Engineer: The target is an anti-sigma factor antagonist from Pseudomonadota: MSGMDQVKDITTIRLPGRVDSVTALEVQKSMLDALNPGARLVVDGSAVTYMSAAGVRALATALRSAEDRQAHVVFCSFSGAAEDCLLVSGFWQLLDIADSPEEAAARLNAKTGRIPAERLHRRGTTG

The starting binder is a nanobody, numbered sequentially along its chain: EVQVVESGGGLVQPGGSLRLSCAASGFTFSSSIKVMGWYRQAPGNQHERVAIIFSNGLKLYPDSVKGRFTISRDNAKNTGYLQMNSLKSEDTAVYYCAAGYGYRLEDLYWGQGTQVTVSS

Backbone model:
């Protein structure tokens, strides 16, 4: 109970190859169903070859719910056009994106108990 | 220790140009830095993002500077740049460089800022 509880508490959801208007509600529901209070979630984008604006909105809605529930979400393994869509959408500003599921899990373990800091007030600046 | 330091600010007349530099140490701009960008803050205003470059080469600008500002990075020199052309009085602000291994604003490393003043 005390100490670091590693991989056992982490839930992984794998996104479908297309995250678009057809799949967006199912993707959103699968994320919301995993977002219990304090949940630790890896969202694996390795299969995604296409992402639409509707897909981005579904992810954003789920991420907002995660924030409300004090849950932690790390996305991973996006590439190509799917990665570009996330970046162009501006959604990247809210995302913790890792290169791999292993890195995502490590970031979740480091974040246990973490509270979001103010934007523009950052570590490493004088004063 | 991770640091970024801005330089190149100054006083310029409307229509002029400036080039800002962001020298990084403690990390390499290559594959380990996911995002580098420039933000600005004028007195009494919130911080405004003015340019972002991602490790995959994608660049983003808000409409207020699009076509006038260009962000770039030189991985060999471990340095990012902001070329500012056709400067206007509303571009007057302190400009901050930010860079990070991740994308979230709260996880970025920030410099101390460099003043840009555009006045006739």
């Amino acid at each position: 109970m005390s100490g670091m509880d590693q991989v056992k508490d982490i839930t992984t959801i794998r996104l479908p190859g297309r995250v678009d208007s057809v799949t967006a509600l199912e993707v959103q529901k699968s994320m919301l169903d995993a977002l219990n209070p304090g949940a630790r979630l890896v969202v694996d984008g390795s299969a995604v070859t296409y992402m639409s604006a509707a897909g981005v909105r579904a992810l954003a809605t789920a991420l907002r719910s995660a924030e409300d529930r004090q849950a932690h979400v790390v996305f991973c393994s996006f590439s190509g056009a799917a990665e570009d869509c996330l970046l162009v959408s501006g959604f990247w500003q809210l995302l913790d994106i890792a290169d791999s599921p292993e890195e995502a899990a490590a970031r979740l373990n480091a974040k246990t108990g973490r509270i979001p800091a103010e934007r523009l007030h950052r570590r490493g600046t004088t004063g | 220790e991770v640091q970024v330091v801005e330089s190149g600010g100054g006083l310029v007349q409307p229509g002029g140009s400036l080039r800002l530099s962001c020298a990084a140490s403690g990390f390499t701009f290559s594959s380990s830095i996911k995002v580098m960008g420039w933000y600005r803050q004028a007195p009494g205003n919130q911080h405004e993002r003015v340019a972002i470059i991602f490790s995959n080469g994608l660049k983003l600008y808000p409409d207020s500077v699009k076509g006038r500002f260009t962000i770039s990075r030189d991985n060999a020199k471990n340095t990012g740049y902001l070329q500012m052309n056709s400067l206007k009085s509303e571009d007057t602000a302190v400009y901050y460089c930010a860079a990070g291994y991740g994308y979230r604003l709260e996880d970025l490393y920030w410099g101390q800022g460099t003043q840009v003043t555009v006045s006739s």

Where does it sit?

Analyst: On a helix-and-loop patch where the target's hydrophobic Leu87, Val88 and Trp92 lie near acidic Asp84 and Asp96. The binder meets it mainly through CDR2 and CDR3. Every structure and outcome here is computed, without experimental confirmation.

Engineer: Does mutating the binder's leucine 58 to glutamine, tyrosine 103 to proline and glutamate 106 to glycine disrupt association?

Analyst: Yes, predicted association is severely disrupted. Leu58 and Tyr103 originally rest against the target's Leu87, with Tyr103 also covering its Trp92 and Ile97, while Glu106 has no stable contact. The variant cannot be placed reliably. Lost packing or a distorted CDR3 could be responsible.

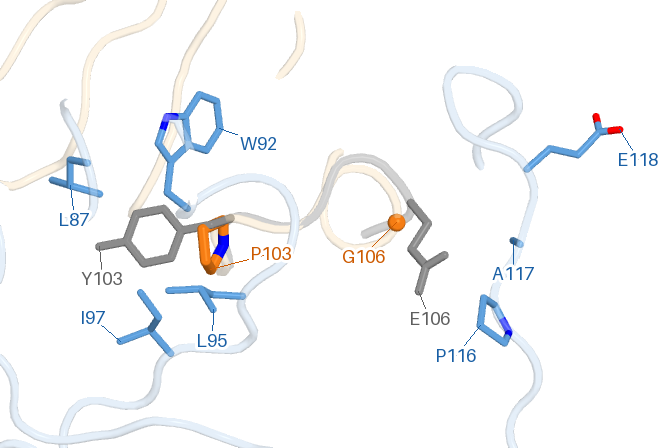
Tyrosine 103 to proline and glutamate 106 to glycine are overlaid on the earlier pose, old side chains gray and new orange, with target residues including Leu87 and Trp92 blue. The close-ups each come from a single predicted structure, whose polar contacts are dashed; only those that persist from model to model count as bonds in the text.

Engineer: Does the variant with only leucine 58 to arginine retain less affinity than the baseline, our best design so far?

Analyst: Yes, it is predicted to retain less. Leucine's contact with the target's Leu87 gives way to an uncertain pose, so the contacts offer no clear cause.

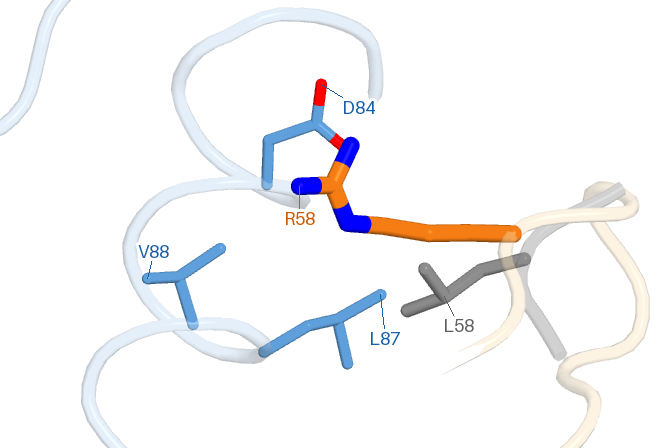
Leucine 58 to arginine is shown beside target Asp84, Leu87 and Val88.

Engineer: Tell me whether affinity is gained or lost with phenylalanine 54 to alanine, arginine 104 to phenylalanine and glutamate 106 to phenylalanine.

Analyst: Much predicted affinity is lost, and no dependable pose emerges. In the baseline, Phe54 lies against the target's Leu87 and Trp92, and Arg104 against its Leu95 and Asp96. Disturbing either patch may contribute.

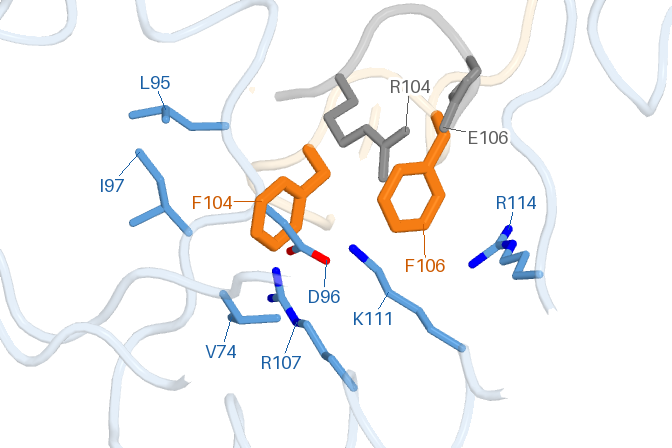
Arginine 104 and glutamate 106, each mutated to phenylalanine, are overlaid on the earlier pose near target Leu95 and Asp96.

Engineer: Good or bad for binding: tyrosine 103 to phenylalanine, leucine 105 to tyrosine and glutamate 106 to alanine?

Analyst: Very bad, in the prediction. Position 103 keeps its ring but loses its hydroxyl, and Leu105 only grazes the target's Gln93 beforehand. With the variant's placement unresolved, these contacts don't explain the drop.

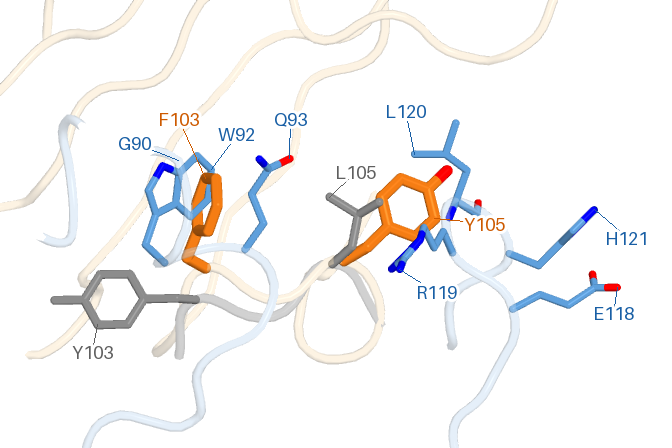
Tyrosine 103 to phenylalanine and leucine 105 to tyrosine are overlaid on the earlier pose near target Trp92 and Gln93.

Engineer: Does combining isoleucine 52 to phenylalanine, leucine 58 to arginine and glycine 102 to threonine disrupt association?

Analyst: No, predicted association is strongly promoted, and this becomes the baseline. Phe52 keeps isoleucine's contact with the target's Trp92. Arg58 lies along the target's Leu87 and Val88 and forms a salt bridge with its Asp84. Where glycine has no steady partner, Thr102 hydrogen-bonds to the target's Asp96, Arg107 and backbone at Leu95 and Ile97. Since Arg58 alone fares worse, its value seems to depend on its companions, and no single mutation earns the credit.

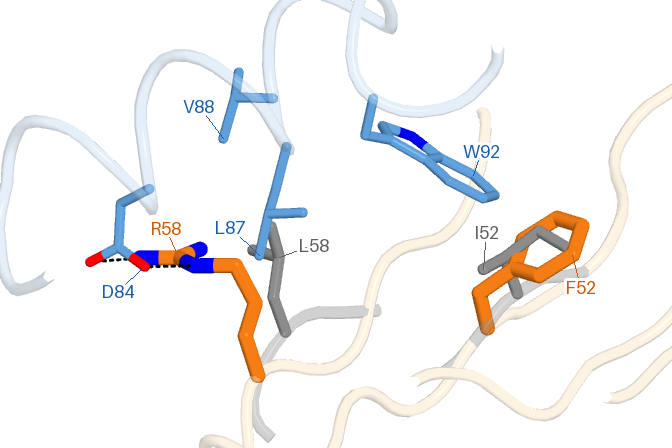
Leucine 58 to arginine and isoleucine 52 to phenylalanine appear with target Asp84, Leu87, Val88 and Trp92.

Engineer: Does the arginine 58 to tryptophan variant retain less affinity than this baseline?

Analyst: Yes, far less is predicted, with no trustworthy pose. Tryptophan is bulkier and cannot form the salt bridge to the target's Asp84, which may explain the loss.

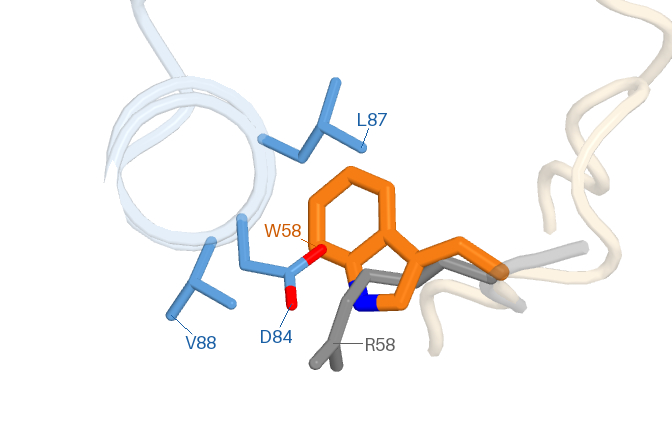
Arginine 58 to tryptophan is overlaid on the earlier pose beside target Asp84, Leu87 and Val88.

Engineer: Tell me whether the arginine 58 to phenylalanine variant gains or loses affinity.

Analyst: It loses predicted affinity heavily, and its placement is uncertain. A smaller ring apparently also fails to replace a flexible chain that both touches the target's Leu87 and Val88 and carries a charge to its Asp84.

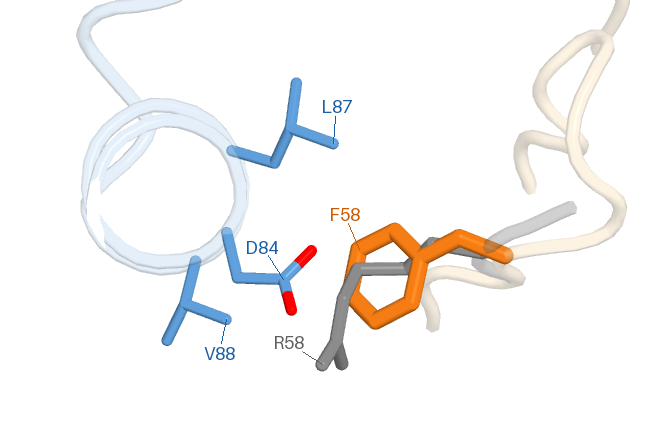
Arginine 58 to phenylalanine is overlaid on the earlier pose beside target Asp84, Leu87 and Val88.

Engineer: Good or bad for binding: asparagine 56 to tryptophan?

Analyst: Very bad, as modelled. In this baseline, Asn56 of CDR2 just brushes the target's Glu83, Asp84 and Leu87. The variant finds no clear pose, perhaps because a large ring fits poorly at this acidic edge.

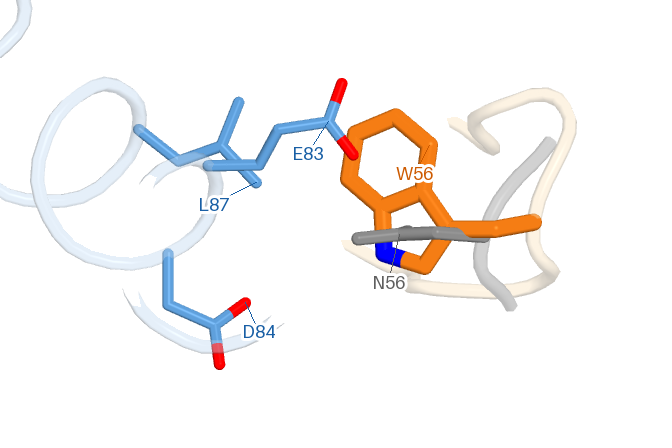
Asparagine 56 to tryptophan appears with target Glu83, Asp84 and Leu87.

Engineer: Does leucine 105 to glutamate disrupt association?

Analyst: No, predicted association is promoted, and Glu105 joins the baseline. Both residues make the same backbone-to-backbone hydrogen bond with the target's Gln93, so that contact doesn't explain the gain. Possibly a polar side chain suits this CDR3 position better.

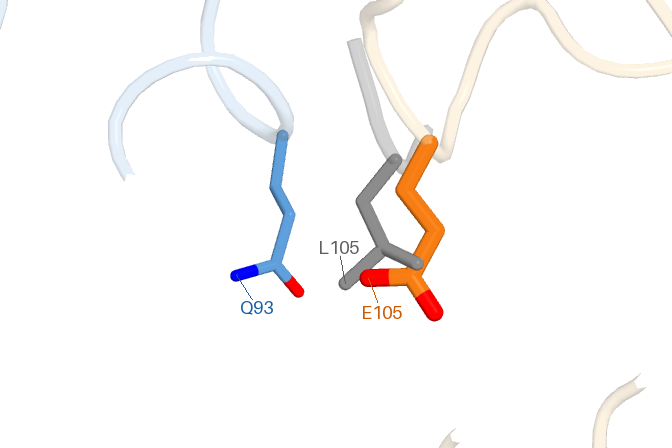
Leucine 105 to glutamate is shown beside target Gln93.

Engineer: With phenylalanine 54 to valine, tyrosine 103 to phenylalanine and glutamate 105 to leucine, does the variant retain less affinity?

Analyst: Yes, far less is expected, and its pose is unresolved. Valine offers less surface to the target's Leu87 and Trp92, and phenylalanine lacks the hydroxyl of Tyr103, which now hydrogen-bonds to the target's Glu83. Leu105 also reverses the last gain, so all three could contribute.

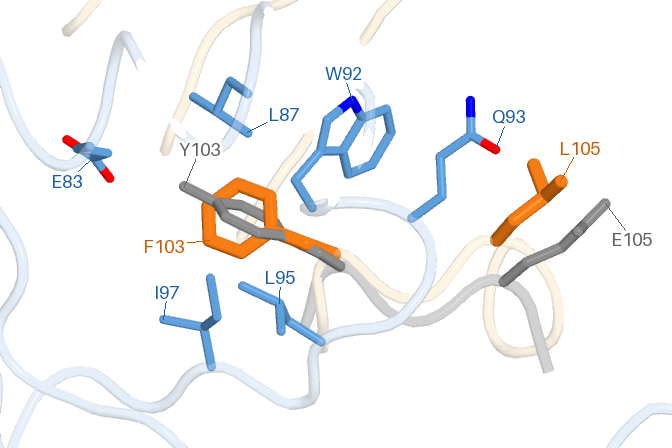
Tyrosine 103 to phenylalanine and glutamate 105 to leucine appear with target Glu83, Trp92 and Gln93.

Engineer: Tell me whether the arginine 104 to asparagine variant gains or loses affinity.

Analyst: It loses a great deal of predicted affinity. Arg104 runs along the target's Leu94 to Asp96, with a backbone hydrogen bond to Leu95 and a salt bridge to Asp96. The variant has no reliable pose, plausibly because asparagine lacks both reach and charge.

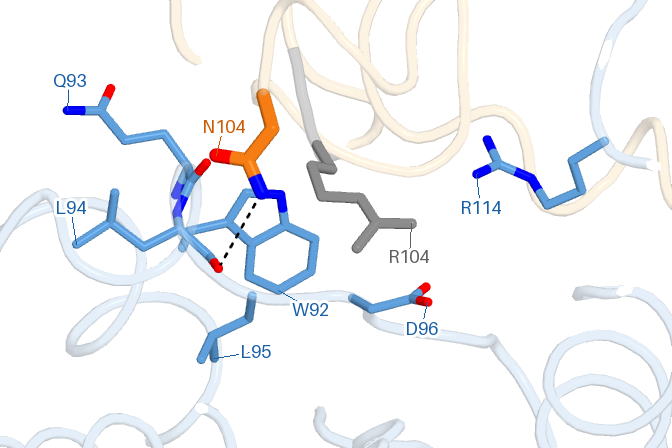
Arginine 104 to asparagine appears with target Leu94, Leu95 and Asp96.

Engineer: Good or bad for binding: tyrosine 101 to arginine?

Analyst: Very bad, by prediction. Tyr101 of CDR3 only skims the target's Ile97 and Arg107. Repulsion between the arginines is possible, but there is no dependable pose to show it.

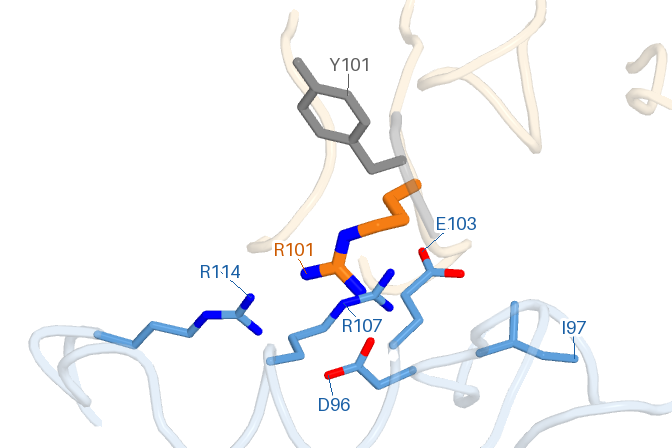
Tyrosine 101 to arginine is overlaid on the earlier pose near target Ile97 and Arg107.

Engineer: Do asparagine 56 to tyrosine, arginine 58 to lysine and arginine 104 to lysine together disrupt association?

Analyst: Yes, modelled association is badly disrupted, leaving the placement uncertain. Asn56 now touches the target's Glu83 and hydrogen-bonds to its Asp84, and tyrosine may crowd that spot. The lysines keep their positive charge but may not reproduce the arginines' salt-bridge geometry.

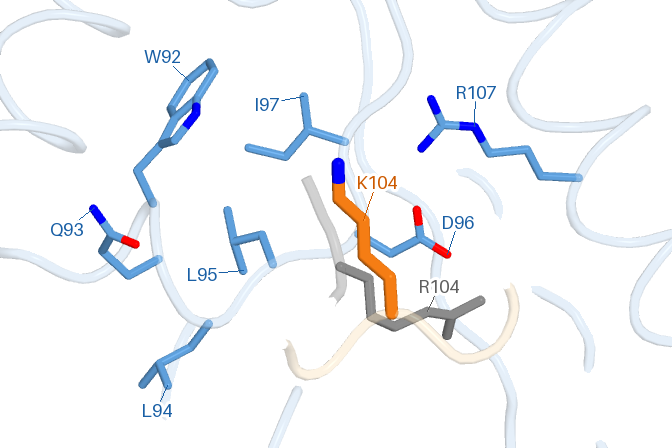
Arginine 104 to lysine appears with target Leu94, Leu95 and Asp96.

Engineer: Does the arginine 104 to leucine variant retain less affinity than the baseline?

Analyst: Yes, far less in the prediction, with no settled pose. Leucine could in principle lie against the target's Leu94 and Leu95, but cannot pair with its Asp96. Hydrophobicity alone seems insufficient.

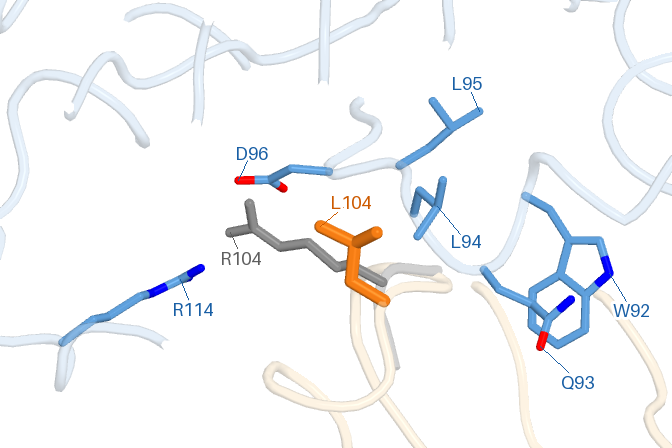
Arginine 104 to leucine is overlaid on the earlier pose near target Leu94, Leu95 and Asp96.

Engineer: Tell me whether affinity is gained or lost with phenylalanine 52 to isoleucine, arginine 58 to leucine and glutamate 105 to leucine.

Analyst: Predicted affinity falls sharply. Only Thr102 still differs from the start, and the pose shifts. Ile52 and Leu58 still meet the target's Trp92 and Leu87 respectively, but the bridge to its Asp84 disappears. Leu105 trades the backbone bond with the target's Gln93 for contact with its Leu120. Thr102 alone evidently cannot match the baseline.

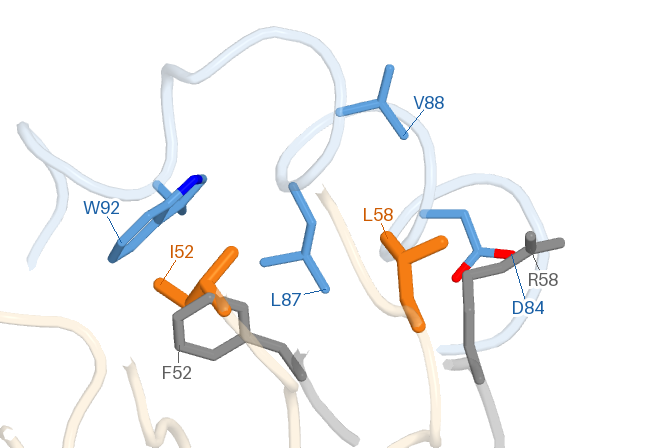
Arginine 58 to leucine and phenylalanine 52 to isoleucine appear with target Asp84, Leu87 and Trp92.

Engineer: Good or bad for binding: phenylalanine 54 to valine, arginine 58 to lysine and arginine 104 to isoleucine?

Analyst: Very bad, as computed, and the binder cannot be placed with confidence. The mutations remove a ring from the target's Leu87 and Trp92, alter the partner of its Asp84 and remove the charge facing its Asp96. Their effects cannot be separated.

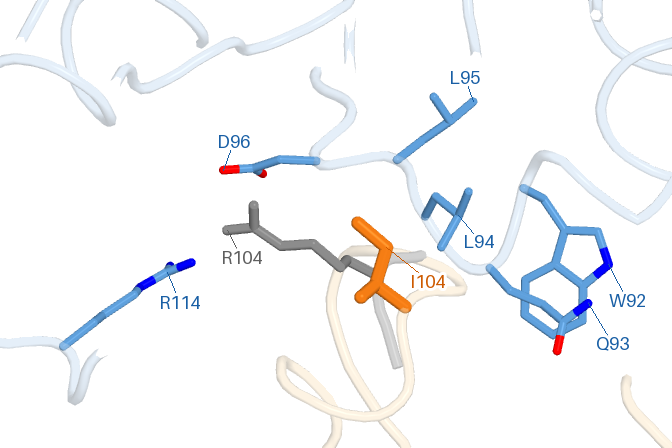
Arginine 104 to isoleucine is overlaid on the earlier pose near target Leu94, Leu95 and Asp96.

Engineer: Which design is best overall?

Analyst: The one carrying Phe52, Arg58, Thr102 and Glu105. It is predicted to bind far better than the start, with moderate confidence in its interface: EVQVVESGGGLVQPGGSLRLSCAASGFTFSSSIKVMGWYRQAPGNQHERVAFIFSNGRKLYPDSVKGRFTISRDNAKNTGYLQMNSLKSEDTAVYYCAAGYTYREEDLYWGQGTQVTVSS

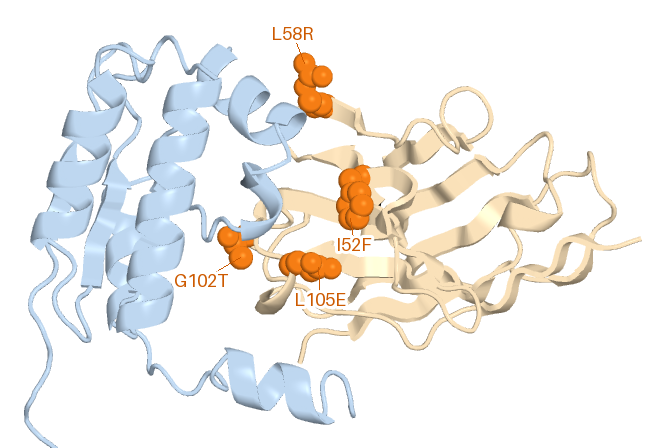
The final complex shows the target pale blue, the binder pale orange and side chains that differ from the start as orange spheres.

Engineer: What does this target want from a binder?

Analyst: The predictions favor aromatic residues at binder positions 52, 54 and 103, gathered over the target's Leu87 and Trp92 patch. Around them, they favor arginines at 58 and 104, which combine packing with salt bridges to the target's Asp84 and Asp96. The binder's Asn56, Thr102 and Tyr103 add hydrogen bonds, and glutamate is preferred to leucine at 105. Support for positions 52, 54, 102 and 103 comes only from contacts and combined mutations, and Arg58 is favored only alongside Phe52 and Thr102.

The predictions argue against aromatic rings at 58, shorter uncharged residues at 104, tryptophan at 56 and arginine at 101. Those last two suggest that a lightly contacting position is not necessarily free to change.